# Fitting a minibinder to the strands of a Pseudomonas pilotin

How does a small helical protein settle onto a surface that is both charged and greasy? On the type 3 secretion system pilotin of Pseudomonas aeruginosa, the site in question mixes arginines with aromatic and aliphatic side chains, and every polar group that a binder covers must give up some of its water.

The target sequence: QPAPMSPKVTVGGSVGGVSLQARQAQLRLRLYAVVQGRMQTIAERRYRVSGLPLRYAFDLEVDRLEGEALYLRTELSWVGVAAVQASAWQQVAAGVDERVRLVRRDCFPNCTAARPEERSGND

The starting minibinder, 87 residues long: MDLSNLTDEEAEDNILYLFTILKKKVKDPKLKREIEYYSRTQDFDDYPALIRIFRESSSYITDPAQRELMRALVRILERKDREQRRQ

Structure prediction before any mutation:
């Protein structure tokens, strides 16, 4: 471990709310802090899964949080398919078991539009 | 964050952020239900609806940084709406 750091806290819990029907998927979780009235990504985790629920965790230094509000964006996509199939958005807190309940998009499970950054260069 | 060059991902994240603020402040029940709907579904390609929601709720956002963010998001949505209409 580098220098002795400030104590760490965990933002974590479980992701569920949809059936993957044994299909391989990727979960992308992005944790945000509000800094100077704007939201900034402070951590990201990606998990490859074939079933839910998934346990997730972010281990964060307390100093970096400074009492800021935290938000979690969760996106599910199928392996090999860029389009988001289900997602969630919620405020979260460190030290709380934060359950994420994915909401299916209307096109689930056959969403085909990629997110714009994943489609750049193909227009 | 550079508001003149938000990626589409950054724009979506900040729509969600402002909608979280607006859910707490907006009194009109129809507008509140629409904000809740788009926050839950994240159907961010319904550009006319998102633009209208921001326009109708703009008076509830008083923080200068949040107002600047809202204006940048509306400009992006208006561009995307025009691009969609050309197709």
């Amino acid at each position: 471990q580098p220098a002795p750091m400030s104590p760490k806290v965990t933002v974590g819990g479980s992701v569920g709310g949809v059936s993957l029907q044994a299909r391989q998927a990727q979960l992308r979780l992005r944790l945000y802090a509000v800094v100077q009235g704007r939201m900034q990504t402070i951590a990201e985790r990606r998990y490859r899964v074939s079933g839910l629920p998934l346990r997730y965790a972010f281990d964060l230094e307390v100093d970096r949080l400074e009492g800021e509000a935290l938000y979690l964006r969760t996106e599910l996509s199928w392996v090999g398919v860029a389009a988001v199939q289900a997602s969630a958005w919620q405020q979260v807190a460190a030290g709380v078991d934060e359950r994420v309940r994915l909401v299916r998009r209307d096109c689930f499970p056959n969403c085909t539009a990629a997110r714009p950054e994943e489609r750049s260069g193909n227009d | 964050m550079d508001l003149s060059n938000l990626t589409d991902e950054e724009a979506e994240d900040n729509i969600l952020y402002l909608f979280t603020i607006l859910k707490k402040k907006v009194k009109d029940p129809k507008l509140k239900r629409e904000i809740e709907y788009y926050s839950r579904t994240q159907d961010f390609d319904d550009y006319p609806a998102l633009i209208r929601i921001f326009r109708e709720s703009s008076s509830y956002i008083t923080d200068p940084a949040q107002r600047e963010l809202m204006r940048a998001l509306v400009r992006i949505l208006e561009r995307k709406d025009r691009e969609q209409r050309r197709q």

All structures here were predicted, and all effects on binding were computed from them rather than measured. Each design was made from the best one so far, called the reference, and compared with it.

## The first helix and the target's strands

The first design was D13G/T20L/A65W. Binder Asp13 had formed salt bridges with target Arg30 and Arg73 and a hydrogen bond with Tyr32. Binder Thr20 had touched target Tyr71 and Trp89, while Ala65 grazed target Gln36. The predicted effect on binding was neutral. Gly13 made little contact, Leu20 rested on target Tyr71, and Trp65 reached target Arg38. Either the lost bridges were worth little or other changes compensated.

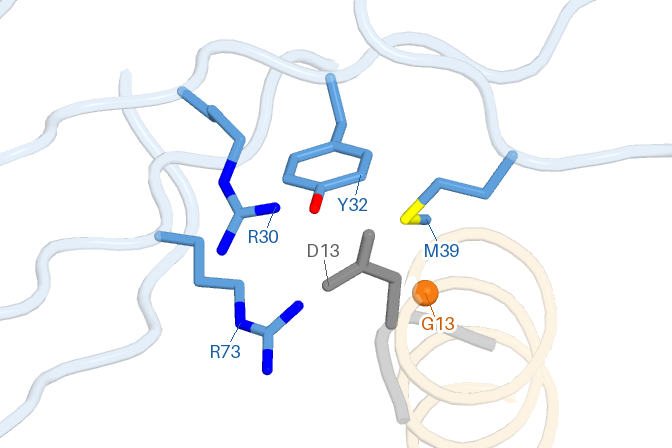
D13G beside target Arg30, Tyr32 and Arg73, with the old side chain gray, the new residue orange and the target blue. The close-ups each come from a single predicted structure, whose polar contacts are dashed; the text counts only contacts that most of the models share.

In L16E/Y17F/A65R, binder Leu16 had lain against target Arg73 and Trp89, Tyr17 against target Val34 and Met39, and Ala65 near target Gln36. Following these substitutions, the binder was expected to bind less tightly. It could not be placed reliably, so its contacts were unknown. Putting a charge beside tryptophan was one plausible cause.

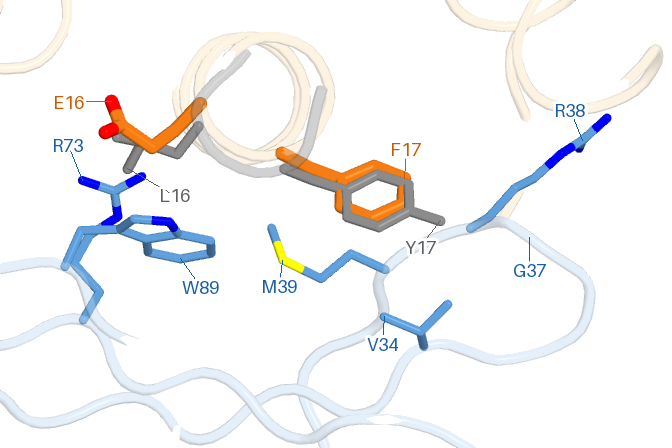
Y17F and L16E with target Val34, Met39, Arg73 and Trp89.

Y17F/R40A/F44L changed the same tyrosine, along with binder Arg40, which leaned on target Val103, and Phe44, which brushed target Arg73. The variant was predicted to perform on par with the reference. Phe17 added target Gly37 and Arg38 to its neighbors, and Ala40 kept target Val103 while its backbone hydrogen-bonded to Ser87. Neither the hydroxyl nor the long arginine seemed essential.

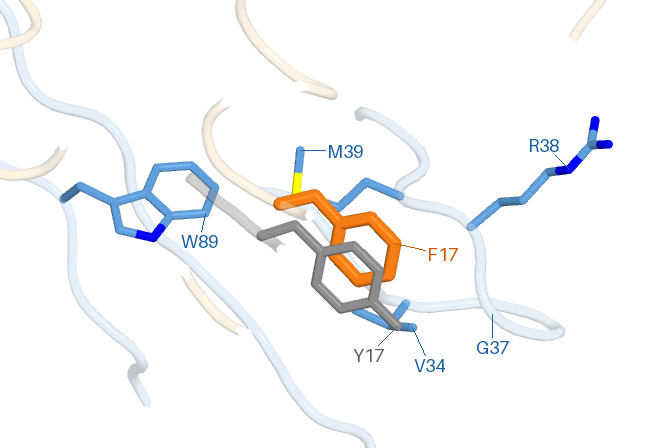
Y17F among target Val34, Gly37, Arg38 and Met39.

## Around the target's arginines

Before E9D/Q42L/F44Y, binder Glu9 had bridged target Arg28 and Arg30, Gln42 had hydrogen-bonded to target Arg73 and Ser87, and Phe44 had skimmed that same Arg73. When the substitutions were modeled, the complex was essentially unaffected. The shorter Asp9 reached only target Arg30, Leu42 lay on target Ser87, and Tyr44 stayed marginal. A new hydrogen bond from binder Tyr17 to target Gly37 may have offset the losses.

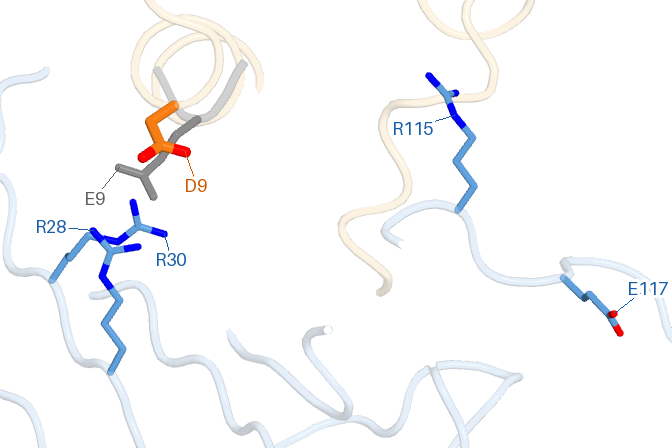
E9D with target Arg28 and Arg30.

E12A/F44E/E68H rearranged the acids. Binder Glu12 had paired with target Arg73, which Phe44 only grazed, and Glu68 with target Arg38. The computed call was slightly unfavorable. Glu44 took over the Arg73 bridge, but Ala12 and His68 made little or no contact and the binder shifted. The relocated charge apparently did not replace what was removed.

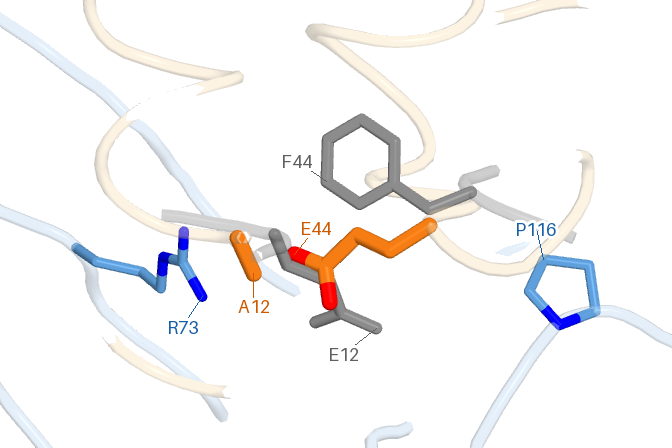
E12A and F44E with target Arg73 and Pro116.

D13V changed only the binder aspartate that engaged target Arg30, Arg73 and Tyr32. Following it, the binder was predicted to bind far more tightly, and this became the reference. Val13 nestled against target Tyr32, Met39 and Trp89. Those neighbors probably made the spot better suited to a hydrocarbon than to a carboxylate, whose salt bridges may not have repaid the cost of shedding water.

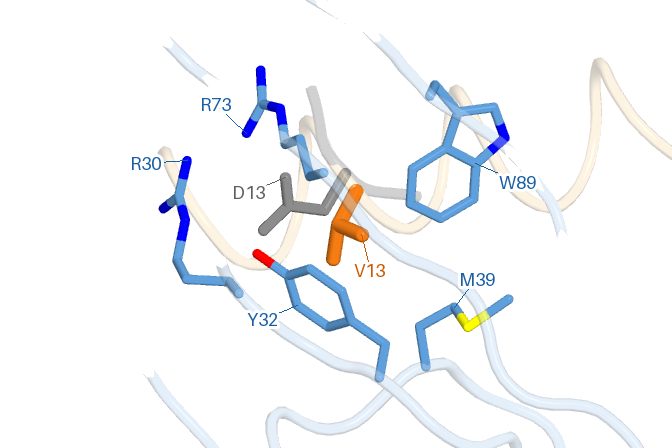
D13V with target Arg30, Tyr32, Met39, Arg73 and Trp89.

## The target's loop beside Arg38

M1Q replaced the binder's first residue, which had rested on target Arg38. In the model, the variant performed level with the reference. Gln1 hardly reached the arginine, suggesting that this terminal contact mattered little.

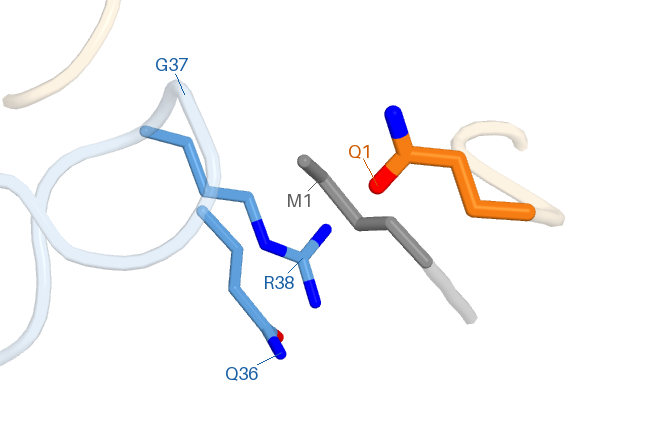
M1Q near target Gln36, Gly37 and Arg38.

Y17F/K24E/P48A altered the binder tyrosine on target Val34 and Met39, plus two positions without lasting target contacts. When it was modeled, the complex was about as stable as before. Phe17 again spread toward target Gly37 and Arg38, while Glu24 and Ala48 stayed clear. The ring seemed to do much the same job without its hydroxyl.

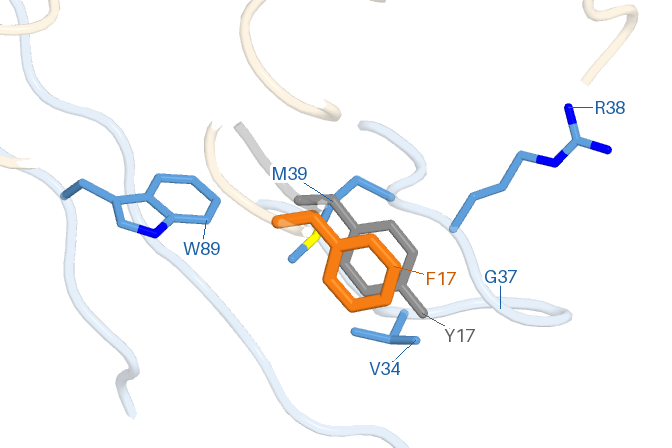
Y17F beside target Val34, Gly37, Arg38 and Met39.

Y17F/F44L/A65K combined that ring substitution with changes at binder Phe44, just touching target Arg73, and Ala65, now out of contact. The predicted effect was unfavorable. Phe17 touched target Val34, Met39 and Tyr71, Leu44 met target Glu118, and Lys65 met target Gln36 and Gly37. The binder had shifted, and losses such as Leu16's contact with target Arg73 may have outweighed the gains.

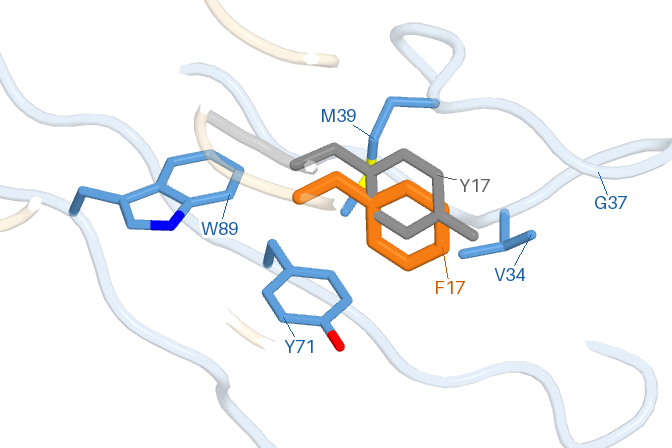
Y17F with target Val34, Met39 and Tyr71.

In M1Q/Y17F/T20S, the outgoing binder residues had touched target Arg38, the Val34 and Met39 pair, and Trp89, respectively. Following these substitutions, weaker binding was predicted. Gln1 grazed target Gln36, Phe17 added target Tyr71, and Ser20 kept the hydrogen bond to target Trp89. Binder Gln42 traded its bond to the backbone of target Ala88 for one to Ser87, but the contacts offered no clear explanation.

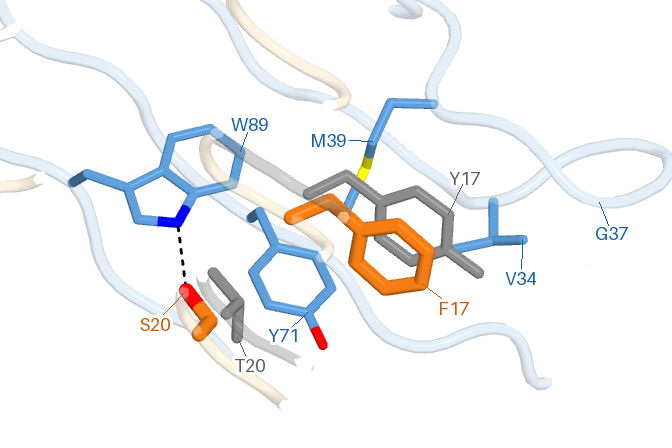
Y17F and T20S with target Val34, Met39, Tyr71 and Trp89.

## The second helix and its adjoining loop

M1Q/R40A/R86A replaced binder Met1, on target Arg38, Arg40, on target Val103, and Arg86, which had no steady partner. The variant was predicted to perform slightly better and became the reference. Gln1 made only glancing contacts and Ala86 none, while Ala40 kept target Val103 and gained a backbone hydrogen bond to Ser87. Less positive charge may have suited this arginine-rich site, though no single substitution could be credited.

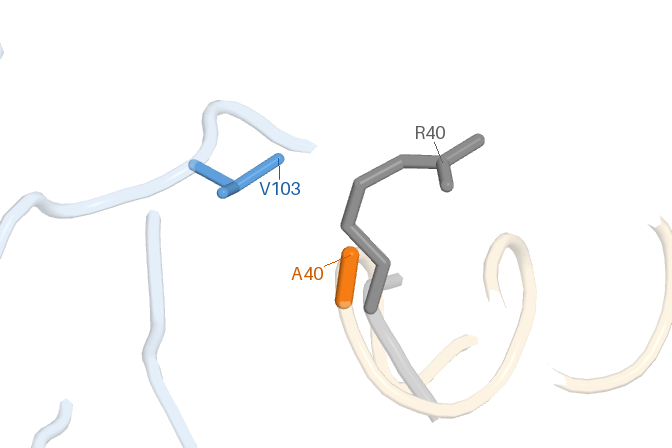
R40A beside target Val103.

I35A trimmed a binder residue with no lasting target contact. When it was modeled, the complex's stability hardly changed. Ala35 also stayed off the target, and small gains and losses elsewhere seemed to cancel.

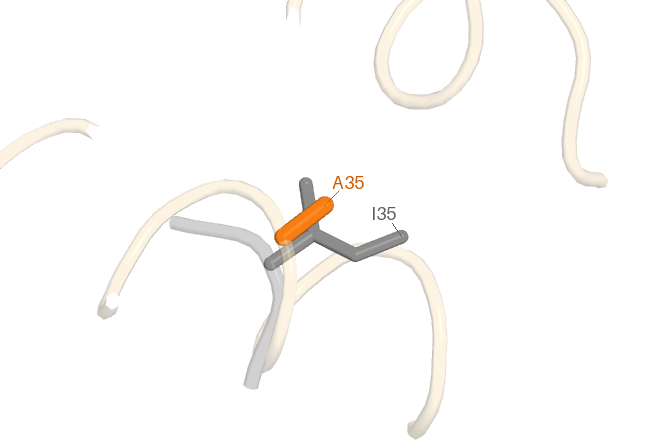
I35A, with no target residue near enough to be drawn.

Before E12S/T20S/A40E, binder Glu12 had bridged target Arg73 and Arg115, Thr20 had bonded to target Trp89, and Ala40 had met target Ser87 and Val103. The computed call was neutral. Ser12 hydrogen-bonded to target Arg73, Ser20 retained its bond, and Glu40 still touched target Val103 but lost Ser87. Each position kept a partner, which perhaps sufficed.

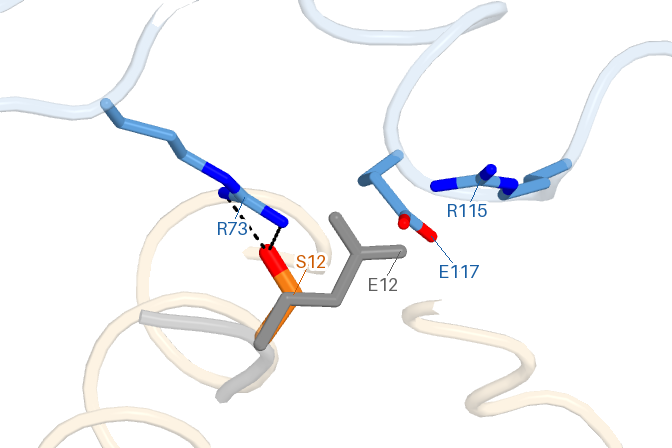
E12S with target Arg73, Arg115 and Glu117.

V13M/A40F/Q42R enlarged three binder residues: Val13 on target Tyr32, Met39 and Trp89, Ala40 on target Val103, and Gln42 among target Arg73, Ser87 and Ala88. Following this, the binder was expected to bind far less tightly. No trustworthy arrangement emerged, so crowding was only a reasonable guess at the cause.

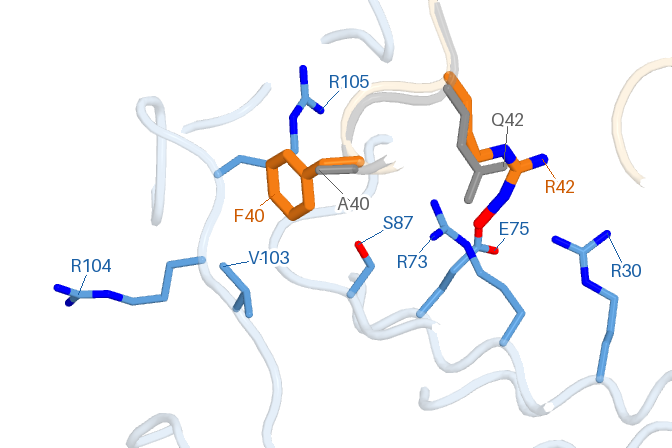
Q42R and A40F near target Arg73, Ser87 and Val103, with the old binder laid onto the new pose.

## The patch of target Tyr32, Met39 and Trp89

E12A/V13D/I61F removed the binder acid bridging target Arg73 and Arg115, returned aspartate to the valine's place on this patch, and changed the noncontacting Ile61. The variant performed far worse in the prediction. Asp13 regained bonds to target Tyr32 and Arg73 but lacked the packing on Met39 and Trp89. Ala12 lost its bridges, and Phe61 stayed away. The result fitted a penalty for burying aspartate, although E12A may have contributed.

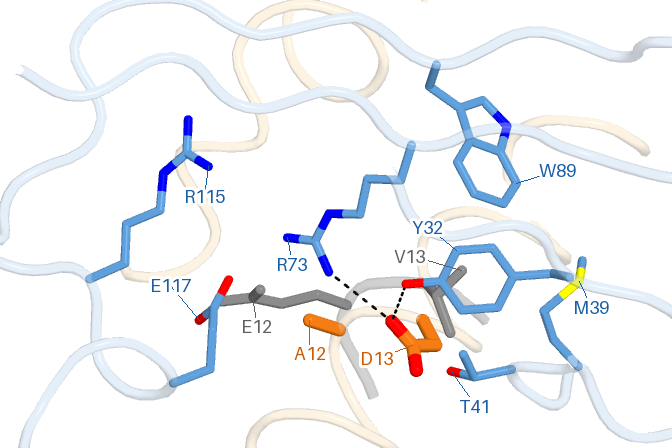
V13D and E12A with target Tyr32, Met39, Arg73, Trp89 and Arg115.

In D8V/V13L/N14Y, binder Asp8 had touched target Pro116, Val13 the patch, and Asn14 target Arg38 and Met39. When modeled, the complex was slightly destabilized. Leu13 and Tyr14 kept their predecessors' partners, and Val8 met target Glu117 and Glu118. The binder moved, however, breaking the bridges from Glu9 to target Arg28 and from Glu12 to target Arg73. The extra bulk may have displaced the helix.

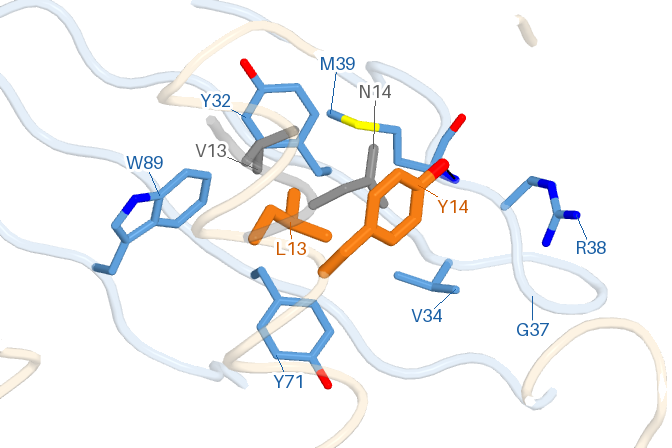
V13L and N14Y with target Tyr32, Arg38, Met39 and Trp89.

Y17F/S39T/A65K changed binder Tyr17, on target Val34 and Met39, Ser39, which scarcely reached target Trp89, and the noncontacting Ala65. The predicted call was favorable, and this became the reference. Thr39 now pressed against target Trp89, Phe17 added target Arg38, and Lys65 found no steady partner. Threonine's extra methyl was an attractive explanation, since earlier designs with Y17F had brought no gain, but S39T was never tested alone.

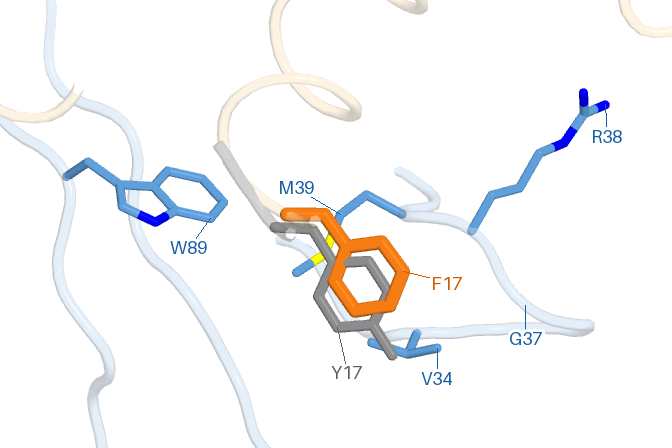
Y17F with target Val34, Arg38, Met39 and Trp89.

## Between target Arg73 and Trp89

Before Q1M/E12A/Q42L, binder Gln1 had brushed target Gln36 and Arg38, Glu12 had bridged target Arg73, and Gln42 had hydrogen-bonded to that arginine and the backbone of target Ala88. Following these substitutions, far weaker binding was predicted. Met1 regained target Arg38, but Ala12 and Leu42 could not make those polar bonds, and the binder shifted. An earlier design had tolerated Q42L with Glu12 and Asp13 present, so leaving target Arg73 without these partners was the likely problem.

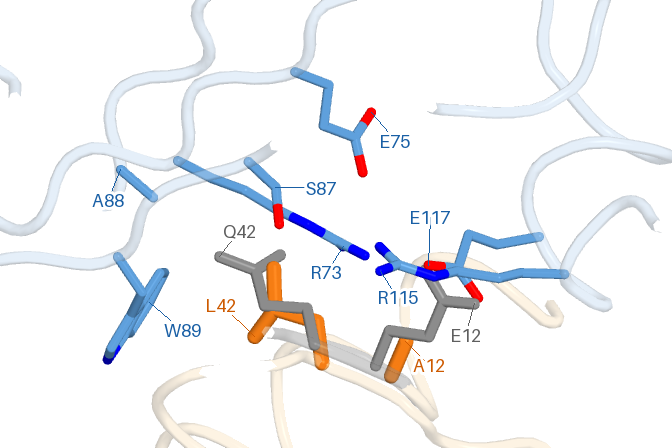
Q42L and E12A with target Arg73, Ser87 and Ala88.

T39V exchanged a hydroxyl for a methyl on the binder residue lying against target Trp89. The variant was predicted to perform on par with the reference, which was kept. Val39 held the same contact, suggesting that shape mattered more here than the hydroxyl.

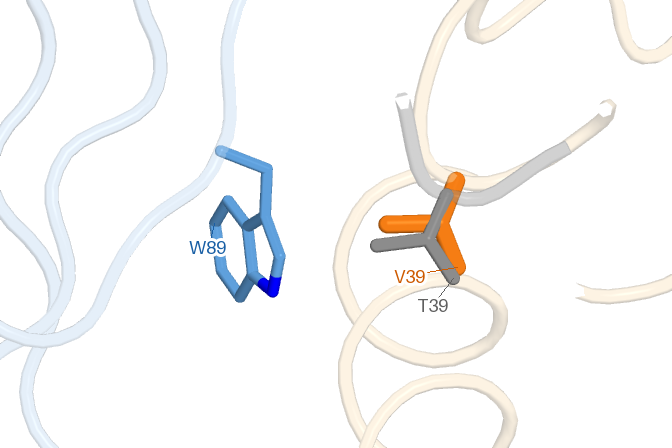
T39V beside target Trp89.

## The interface as a whole

The best design carried M1Q/D13V/Y17F/S39T/R40A/A65K/R86A. Its interface was modeled with confidence, and it was predicted to bind far better than the starting binder.

Its sequence: QDLSNLTDEEAEVNILFLFTILKKKVKDPKLKREIEYYTATQDFDDYPALIRIFRESSSYITDPKQRELMRALVRILERKDREQRAQ

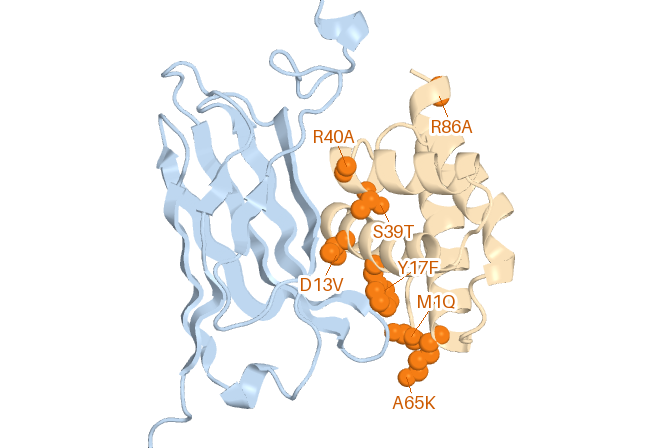
The whole final complex, with the target pale blue, the binder pale orange and side chains that differ from the start as orange spheres.

Above all, the predictions favored a compact hydrophobic residue at binder position 13, against target Tyr32, Met39 and Trp89. Valine far outperformed aspartate there, while leucine and methionine appeared only in combinations that fared worse. Around it, binder Leu16 and an aromatic ring at 17 extended the nonpolar contact, and a small hydroxyl residue at 20 hydrogen-bonded to target Trp89. On the second helix, the favored designs had a small branched residue at 39, either threonine or valine, and alanine at 40.

Around this core, the predictions favored polar partners for the target's arginines: an acid at binder position 9 facing target Arg30, and side chains at 12 and 42 able to bond with target Arg73. They argued against an acid at 13 and, less certainly because substitutions came together, against an acid at 16, added bulk across 13, 40 and 42, and making both 12 and 42 nonpolar.